# Antibody Fv variants against a DUF1659 domain-containing protein

The target is a DUF1659 domain-containing protein from Eubacteriales. The site is a largely hydrophobic helix face with neighboring strand and loop residues, bordered by charged side chains.

Target sequence: MSINSTHAETAMVVRYQTGLNAEGLPLTRQKSLAKVKESAAIEEVYAVATALFSLLEYPIVEIRRNSSYILTEE

Starting Fv: VH: QVQLVQSGAEVKKPGASVKVSCKASGYISLAAVINWMRQAPGQGLEWMGWILDVMDLTKYADKFQGRVTFTLDTSISTAYMELSRLRSDDTAVYYCARSKNILDPLDYWGQGTLVTVSS VL: DVVMTQSPLSLPVTLGQPASISCRSSQSLVSRNGITLLHWYLQKPGQSPQLLIYKVSNRFSGVPDRFSGSGSGTDFTLKISRVEAEDVGVYYCMQSLKLPPTFGQGTKLEIK

Structure prediction before any mutation:
């Protein structure tokens, strides 16, 4: 009797600023970078995200790490 | 301490492909990036791209896009660079080099692999 | 691409004398964080390049303190206070702020 949880994928989701709205507040967008290794340390994930978006010259607002799991019955 | 050891020299004919290996000892997957450069005889250094271990991501210099492929085999700590449709002006020493992250300096270099393309 | 221009391209030096190598970039190398991404490498004869100085002025591990780097924005200098025989080779500056990373043409240092 059990439900198994199997890692499906980990993605890094970066919210970054593309400009300002009419009120002068940041306009933001999100980019999901898939296929992050499950074993990657959060320090590695953060460092890579910061470097990638530095290359794109967009200010980062936040970085999230999302992991998903498939649940199956046995 | 990181040490990068590359495969031996190659002689190829135009139109062929070459695959150069770069084995790391002490290689750490902590955001380590393997960069590839080349240096034509008597010339300066040219960046070809990088491959990232922490996620499945590669970047190729525009000049090589479509002709070069980088791969990693982390089980043996080895990076590979394959360059296809070789021309005589691809004759160069090819280097792998490590950086901690994609904007970091190239702190450790392989010894270089001479690839000669001649008819 | 960011163009990196070194001068001189050939630098004959008497042993024990100072040497100075200039590197100029076609655009600022200062990142949003205020970090300047300019690095120096030495390629000794028959060897692969080795890192000397990173981020303008930081000596890499094992690099003698006779090597120093300075500069800001677009103009950078590598100095060797007293040249030794082992310093012979080609010196490259490199920027890592913009893709593709680009190198200067190289400065060949020789003992005369």
């Amino acid at each position: 009797m059990s439900i198994n949880s199997t890692h499906a994928e980990t993605a890094m989701v970066v919210r970054y600023q593309t400009g300002l709205n009419a009120e002068g507040l940041p306009l933001t967008r999100q980019k999901s970078l898939a296929k992050v290794k499950e074993s990657a340390a959060i320090e590695e994930v953060y460092a890579v995200a910061t470097a990638l978006f530095s290359l794109l010259e967009y200010p980062i607002v936040e970085i999230r790490r999302n992991s998903s799991y498939i649940l199956t019955e046995e | 301490q990181v040490q990068l050891v590359q495969s031996g020299a190659e002689v190829k004919k135009p139109g062929a492909s070459v695959k150069v290996s770069c084995k790391a000892s002490g290689y750490i997957s902590l955001a380590a990036v393997i960069n590839w450069m080349r240096q034509a005889p008597g010339q300066g250094l040219e960046w070809m791209g990088w491959i990232l271990d922490v996620m499945d991501l590669t970047k190729y210099a525009d000049k090589f896009q479509g002709r070069v492929t980088f791969t990693l085999d982390t089980s043996i700590s080895t990076a590979y660079m394959e360059l296809s449709r070789l021309r005589s002006d691809d004759t160069a020493v090819y280097y792998c080099a490590r950086s901690k992250n994609i904007l970091d300096p190239l702190d450790y270099w392989g010894q270089g692999t001479l690839v000669t393309v001649s008819s | 691409d960011v163009v990196m221009t070194q001068s001189p391209l050939s630098l004959p030096v008497t042993l024990g004398q100072p040497a100075s190598i200039s590197c100029r970039s076609s655009q600022s190398l200062v990142s949003r964080n205020g970090i300047t991404l300019l690095h120096w490498y030495l390629q000794k004869p028959g060897q692969s390049p080795q890192l000397l100085i990173y981020k303008v002025s930081n000596r890499f591990s094992g690099v003698p303190d006779r090597f120093s780097g300075s500069g800001s924005g677009t103009d950078f200098t590598l100095k060797i206070s007293r040249v030794e025989a082992e310093d012979v080779g080609v010196y490259y500056c490199m920027q890592s702020l913009k893709l593709p990373p680009t190198f200067g043409q190289g400065t060949k240092l020789e003992i005369k």

All structures and outcomes here are computed rather than measured, so real binding may differ. Binder residues carry H: (heavy) or L: (light), target residues have no prefix, and numbering is sequential along each chain.

## Trial 1: L:L99->I

L:L99 in CDR-L3 rests against L55 on the target helix. The prediction for isoleucine is a probable wash. It keeps the same contact, which suggests that either branching pattern fits, and leucine stays.

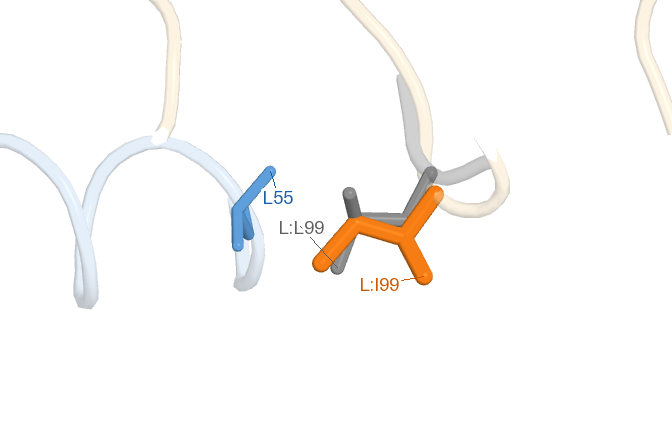
L:L99->I beside L55, with the old side chain gray, the new one orange and the target blue. The close-ups each come from a single predicted structure, whose polar contacts are dashed; the description keeps to bonds found in a majority of the models.

## Trial 2: H:N101->W

H:N101 in CDR-H3 hydrogen-bonds to the backbone of A47. If tryptophan goes in, the best design so far is expected to remain the better binder. The variant cannot be placed reliably, and the indole may be too bulky this close to the helix.

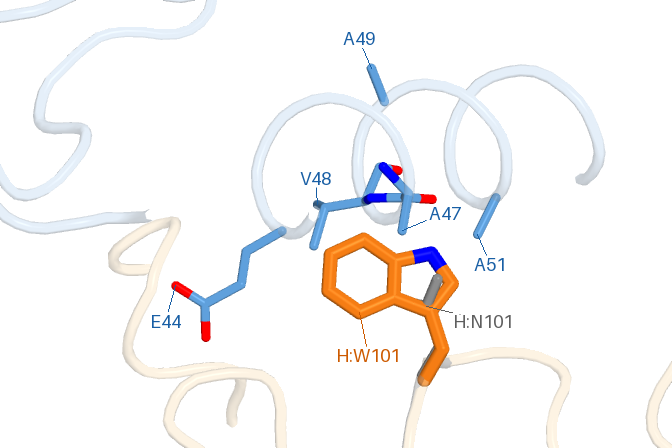
H:N101->W laid onto the earlier pose, near A47, V48 and A51.

## Trial 3: H:L30->Y + L:R32->F + L:L99->V

H:L30 in CDR-H1 has no consistent target contact, L:R32 in CDR-L1 lies against E57 and hydrogen-bonds to its backbone, and L:L99 meets L55. The variant is predicted to bind more weakly than the best design so far. Its binding geometry is uncertain. Removing a cation beside E57 could hurt, but no single mutation can be blamed.

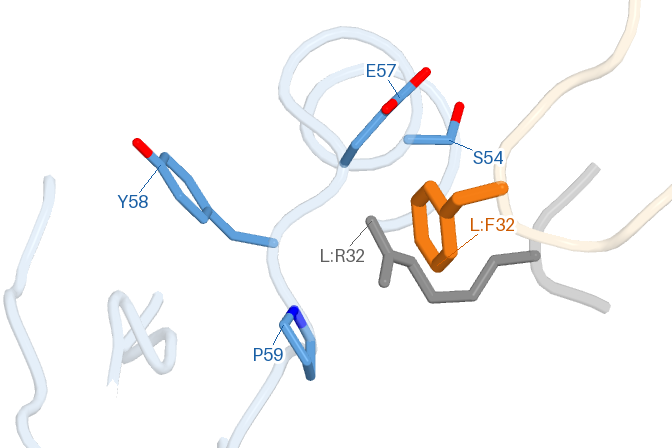
L:R32->F near S54, E57, Y58 and P59.

## Trial 4: H:V54->L

H:V54 in CDR-H2 sits against A40, E44 and V48 and shares a backbone hydrogen bond with K37. Leucine is a probable improvement in the model and is carried forward.

It keeps those contacts and reaches V36, so the extra carbon likely fills hydrophobic space that valine leaves open. Nearby, H:L30 gains contact with A40, while H:D56 loses its backbone hydrogen bond with K35.

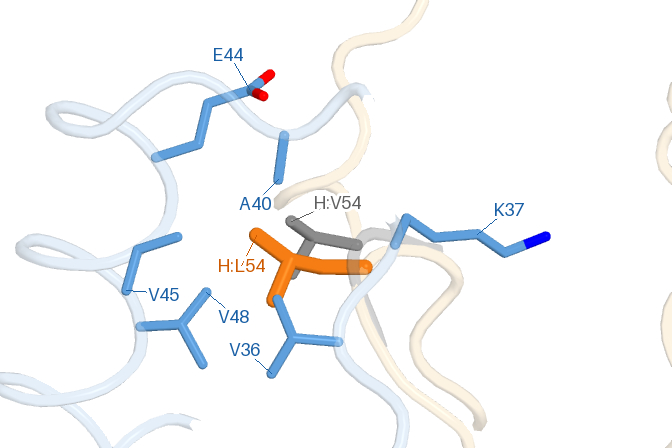
H:V54->L among V36, K37, A40, E44, V45 and V48.

## Trial 5: H:L52->I + H:D56->N + L:L97->Y

In CDR-H2, H:L52 contacts V48 and H:D56 contacts K35, while L:L97 in CDR-L3 grazes L55. With these mutations in, the best design so far is predicted to stay ahead.

L:Y97 hydrogen-bonds to E57, but H:I52 only brushes V48 and H:N56 only brushes K37. Looser CDR-H2 packing may outweigh the new bond, though the effects cannot be separated.

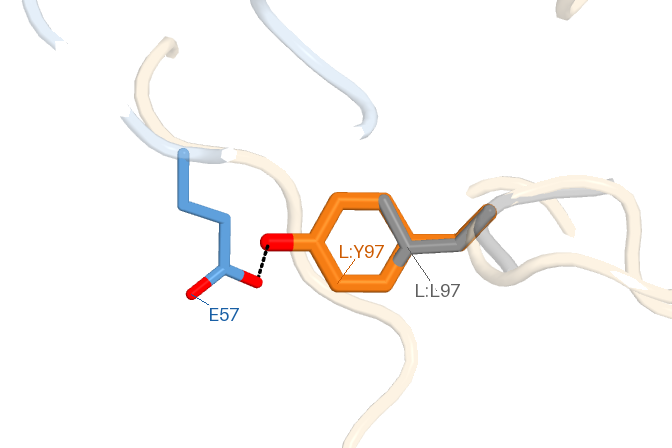
L:L97->Y beside E57.

## Trial 6: H:L52->R

H:L52 leans on V48, on the helix's nonpolar face. The arginine variant is predicted to be a far weaker binder. No dependable arrangement emerges, plausibly because a long, charged side chain is costly to bury here.

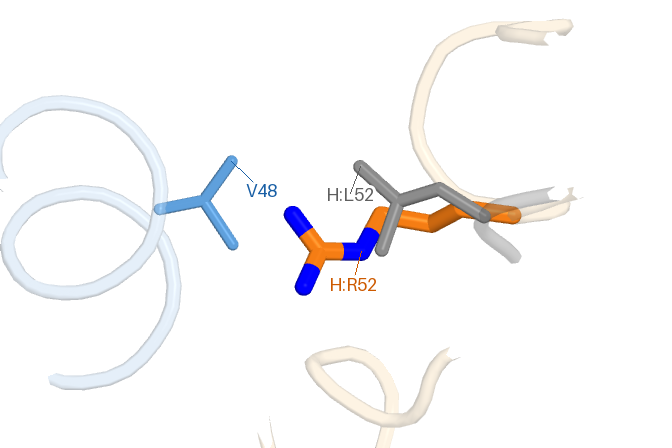
H:L52->R laid onto the earlier pose, beside V48.

## Trial 7: H:L57->F

H:L57 in CDR-H2 touches the target's L52. Phenylalanine is modelled as a probable impairment. The ring meets the same residue, so the contacts do not explain the drop.

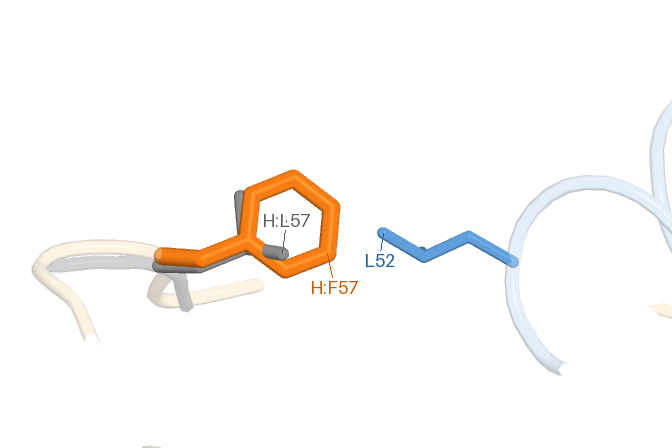
H:L57->F beside the target's L52.

## Trial 8: H:L103->Y

H:L103 in CDR-H3 lies against L55. If tyrosine replaces it, the best design so far is expected to be the better binder by far. The variant's placement is unresolved, and a rigid ring with a polar tip may fit poorly where two leucines meet.

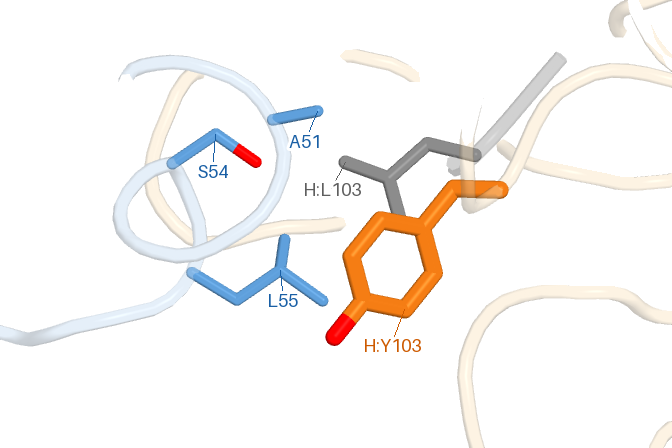
H:L103->Y near A51, S54 and L55.

## Trial 9: H:D56->G + H:N101->Q + H:L103->D

H:D56 touches K35, H:N101 bonds to the A47 backbone and contacts V48, and H:L103 meets L55. This variant is computed to bind far more weakly, and it has no trustworthy bound structure. A carboxylate facing L55 is a reasonable suspect, but glycine's flexibility or the longer amide could also contribute.

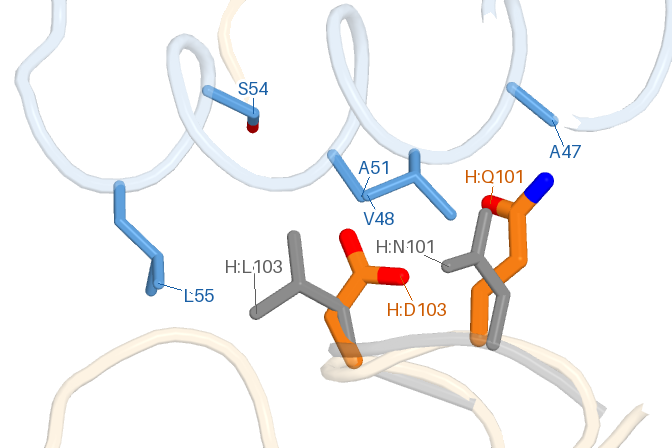
H:N101->Q + H:L103->D laid onto the earlier pose, near A47, V48, A51 and L55.

## Trial 10: H:M55->E

H:M55 in CDR-H2 nestles among M12, L33 and V36. The prediction for glutamate is a large impairment. The model cannot position the variant with confidence, likely because this hydrophobic patch offers nothing to offset a buried charge.

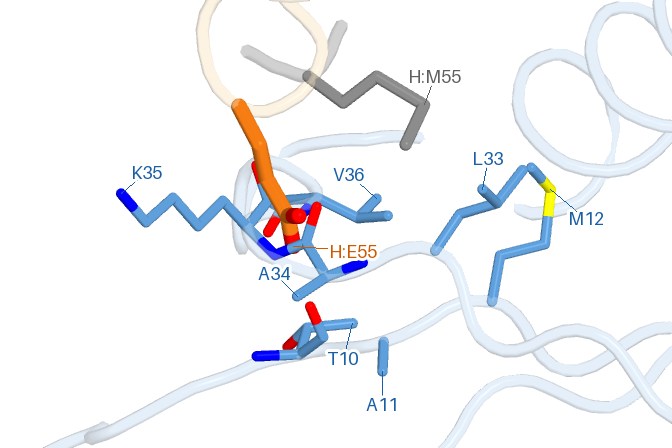
H:M55->E laid onto the earlier pose, near M12, L33 and V36.

## Trial 11: H:D53->V

H:D53 in CDR-H2 forms a salt bridge with K37. With valine in its place, the variant is predicted to outperform the best design so far, and the mutation is kept.

H:V53 holds K37 through a backbone hydrogen bond instead. In CDR-H1, H:Y27 gains a hydrogen bond to E44 and H:L30 settles against the same residue. H:L54 trades A40 and E44 for V45, and H:L52 loosens from V48. The benefit may come from this wider reseating more than from valine's own side chain.

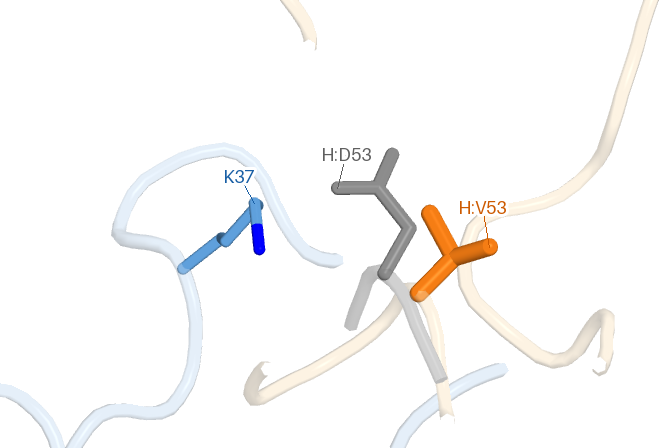
H:D53->V beside K37.

## Trial 12: L:S96->T

L:S96 in CDR-L3 makes no lasting contact with the target. Threonine is computed to be a probable wash and is not kept. It does not engage the target either, which likely explains the indifference.

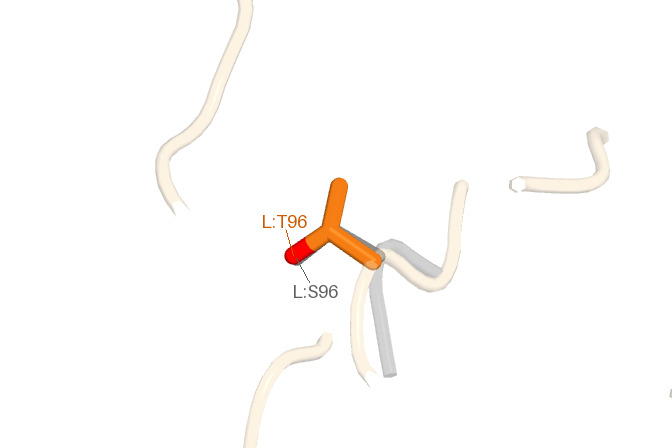
L:S96->T, with no target residue close enough to draw.

## Trial 13: H:L52->F

H:L52 now only skims the target's V48 and L52. If phenylalanine goes in, the best design so far is expected to remain much the better binder.

The ring presses on both residues, while H:D56 gives up a salt bridge with K37 for contact with K35. The added bulk may push the loop out of position, so closer contact at one residue need not help the whole interface.

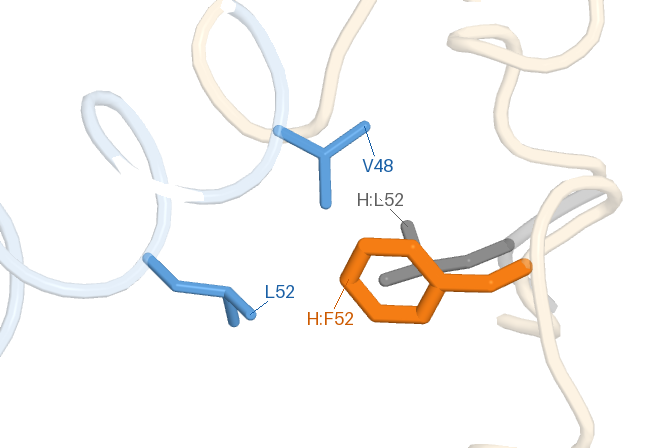
H:L52->F beside the target's V48 and L52.

## Trial 14: L:L97->S

L:L97 makes only glancing contact with L55. The serine variant is predicted to be neither stronger nor weaker, so the best design so far stands.

Serine is just as marginal against L55. Elsewhere, H:L52 regains its packing against V48 and L:K98 loses its salt bridge with E57, changes that may offset each other.

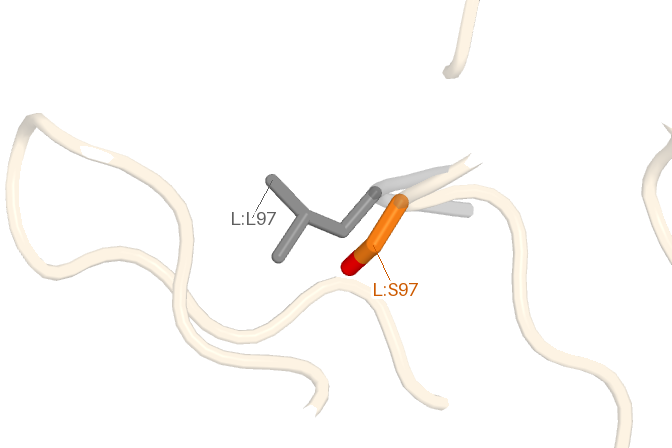
L:L97->S, with no target residue within drawing range.

## Trial 15: H:L52->I + H:I102->L + L:L97->S

H:L52 skims the target's V48 and L52, H:I102 in CDR-H3 covers A51, L52 and L55, and L:L97 grazes L55. The combination is modelled as a probable improvement, and all three mutations are carried forward.

H:I52 sits against V48, H:L102 keeps the same partners, and L:S97 remains peripheral. H:L103 adds A51, while H:N101 loses its bond to A47. Since L:L97->S alone is about neutral, altered branching in the heavy chain may improve the fit to the helix, but neither heavy-chain mutation is tested alone.

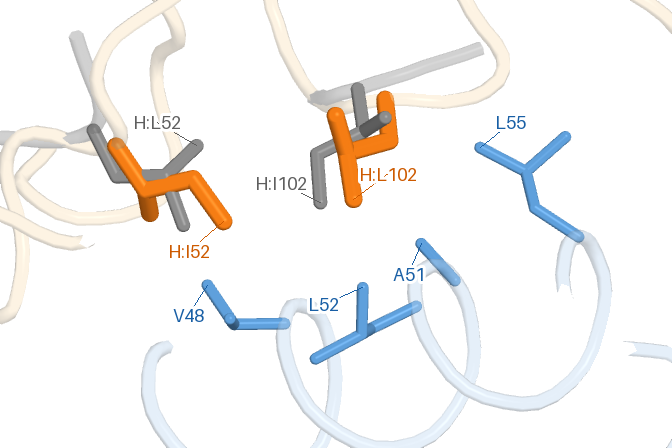
H:I102->L + H:L52->I against the target's V48, A51, L52 and L55.

## Trial 16: H:S29->E + H:L102->F + H:L103->E

H:S29 in CDR-H1 hydrogen-bonds to E44. H:L102 and H:L103 both cover A51 and L55, and H:L102 also reaches the target's L52. With these mutations in, the best design so far is predicted to stay far ahead.

The variant has no reliable docking. Repulsion from E44, crowding by the ring and a charge against L55 are all plausible causes.

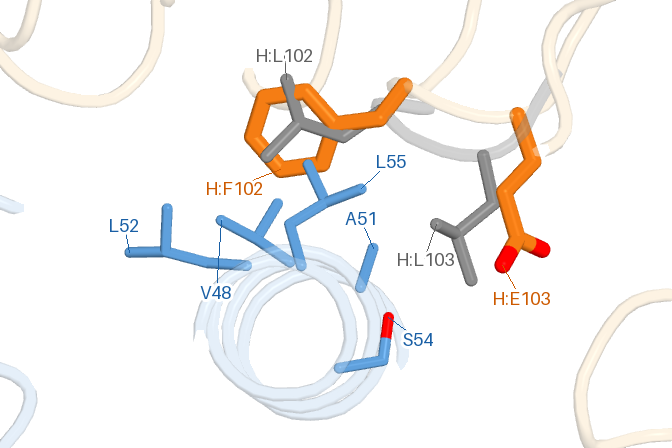
H:L102->F + H:L103->E near the target's A51, L52 and L55.

## Trial 17: L:R32->S

L:R32 lies along E57 at the edge of the site. The serine variant is expected to bind about equally well and is not adopted. Serine hardly reaches E57, suggesting that this contact contributes little.

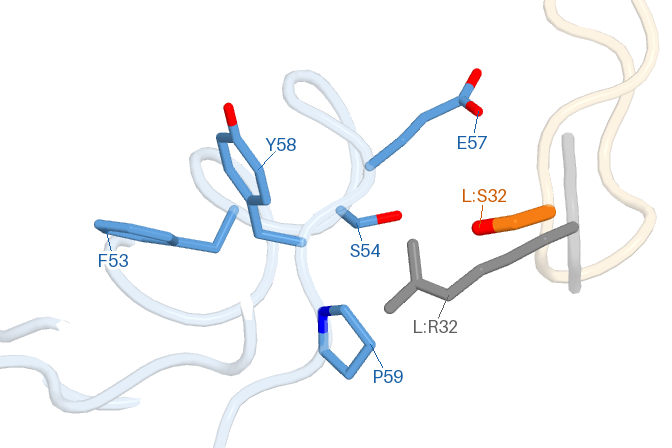
L:R32->S near S54, E57, Y58 and P59.

## Trial 18: L:R32->Q

Here the same arginine beside E57 becomes glutamine. The prediction is a probable wash, and arginine stays. Glutamine keeps the contact and adds a backbone hydrogen bond to E57, so a positive charge appears dispensable here.

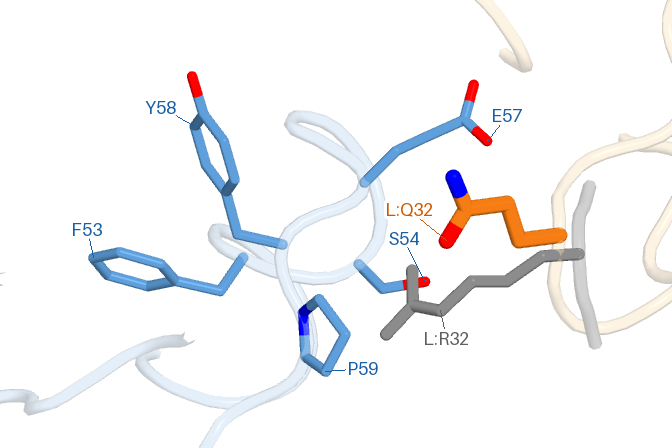
L:R32->Q near S54, E57, Y58 and P59.

## The best design overall

The trial 15 variant ranks best, carrying H:L52->I + H:D53->V + H:V54->L + H:I102->L + L:L97->S. It is predicted to bind far better than the start, with a confidently modelled interface.

Final Fv: VH: QVQLVQSGAEVKKPGASVKVSCKASGYISLAAVINWMRQAPGQGLEWMGWIIVLMDLTKYADKFQGRVTFTLDTSISTAYMELSRLRSDDTAVYYCARSKNLLDPLDYWGQGTLVTVSS VL: DVVMTQSPLSLPVTLGQPASISCRSSQSLVSRNGITLLHWYLQKPGQSPQLLIYKVSNRFSGVPDRFSGSGSGTDFTLKISRVEAEDVGVYYCMQSSKLPPTFGQGTKLEIK

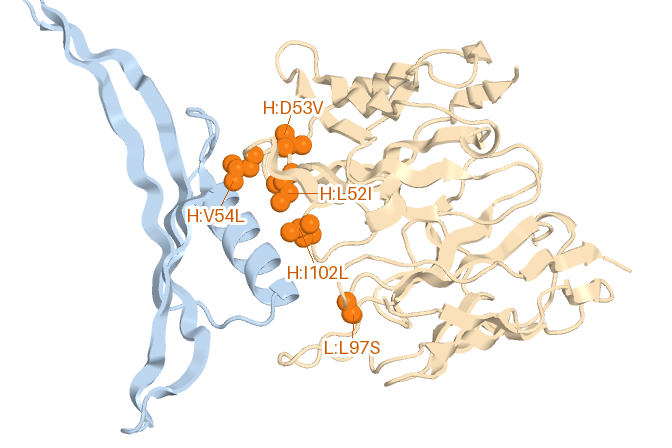
The final complex, with the target pale blue, the binder pale orange and side chains that differ from the start as orange spheres.

## What this target wants from a binder

The predictions favor medium-sized, nonaromatic hydrophobic side chains in CDR-H2 and CDR-H3. H:L54 reaches V36, V45 and V48, and H:M55 covers M12, L33 and V36. Along the helix, H:I52 meets V48, while H:L102 and H:L103 cover A51 and L55. Valine is favored over aspartate at H:53, even at the cost of that residue's salt bridge.

Polar contacts line the rim: H:S29 with E44, H:D56 with K37 and L:K98 with E57. The light chain looks more forgiving, as every single mutation tried there leaves predicted binding about the same.

The predictions argue against putting charge into the hydrophobic center, as with arginine at H:52 or glutamate at H:55, and possibly acids at H:103. They also disfavor the aromatic rings tried at H:52, H:57, H:101 and H:103. Small adjustments of aliphatic length and branching appear to suit this surface better than large additions of bulk.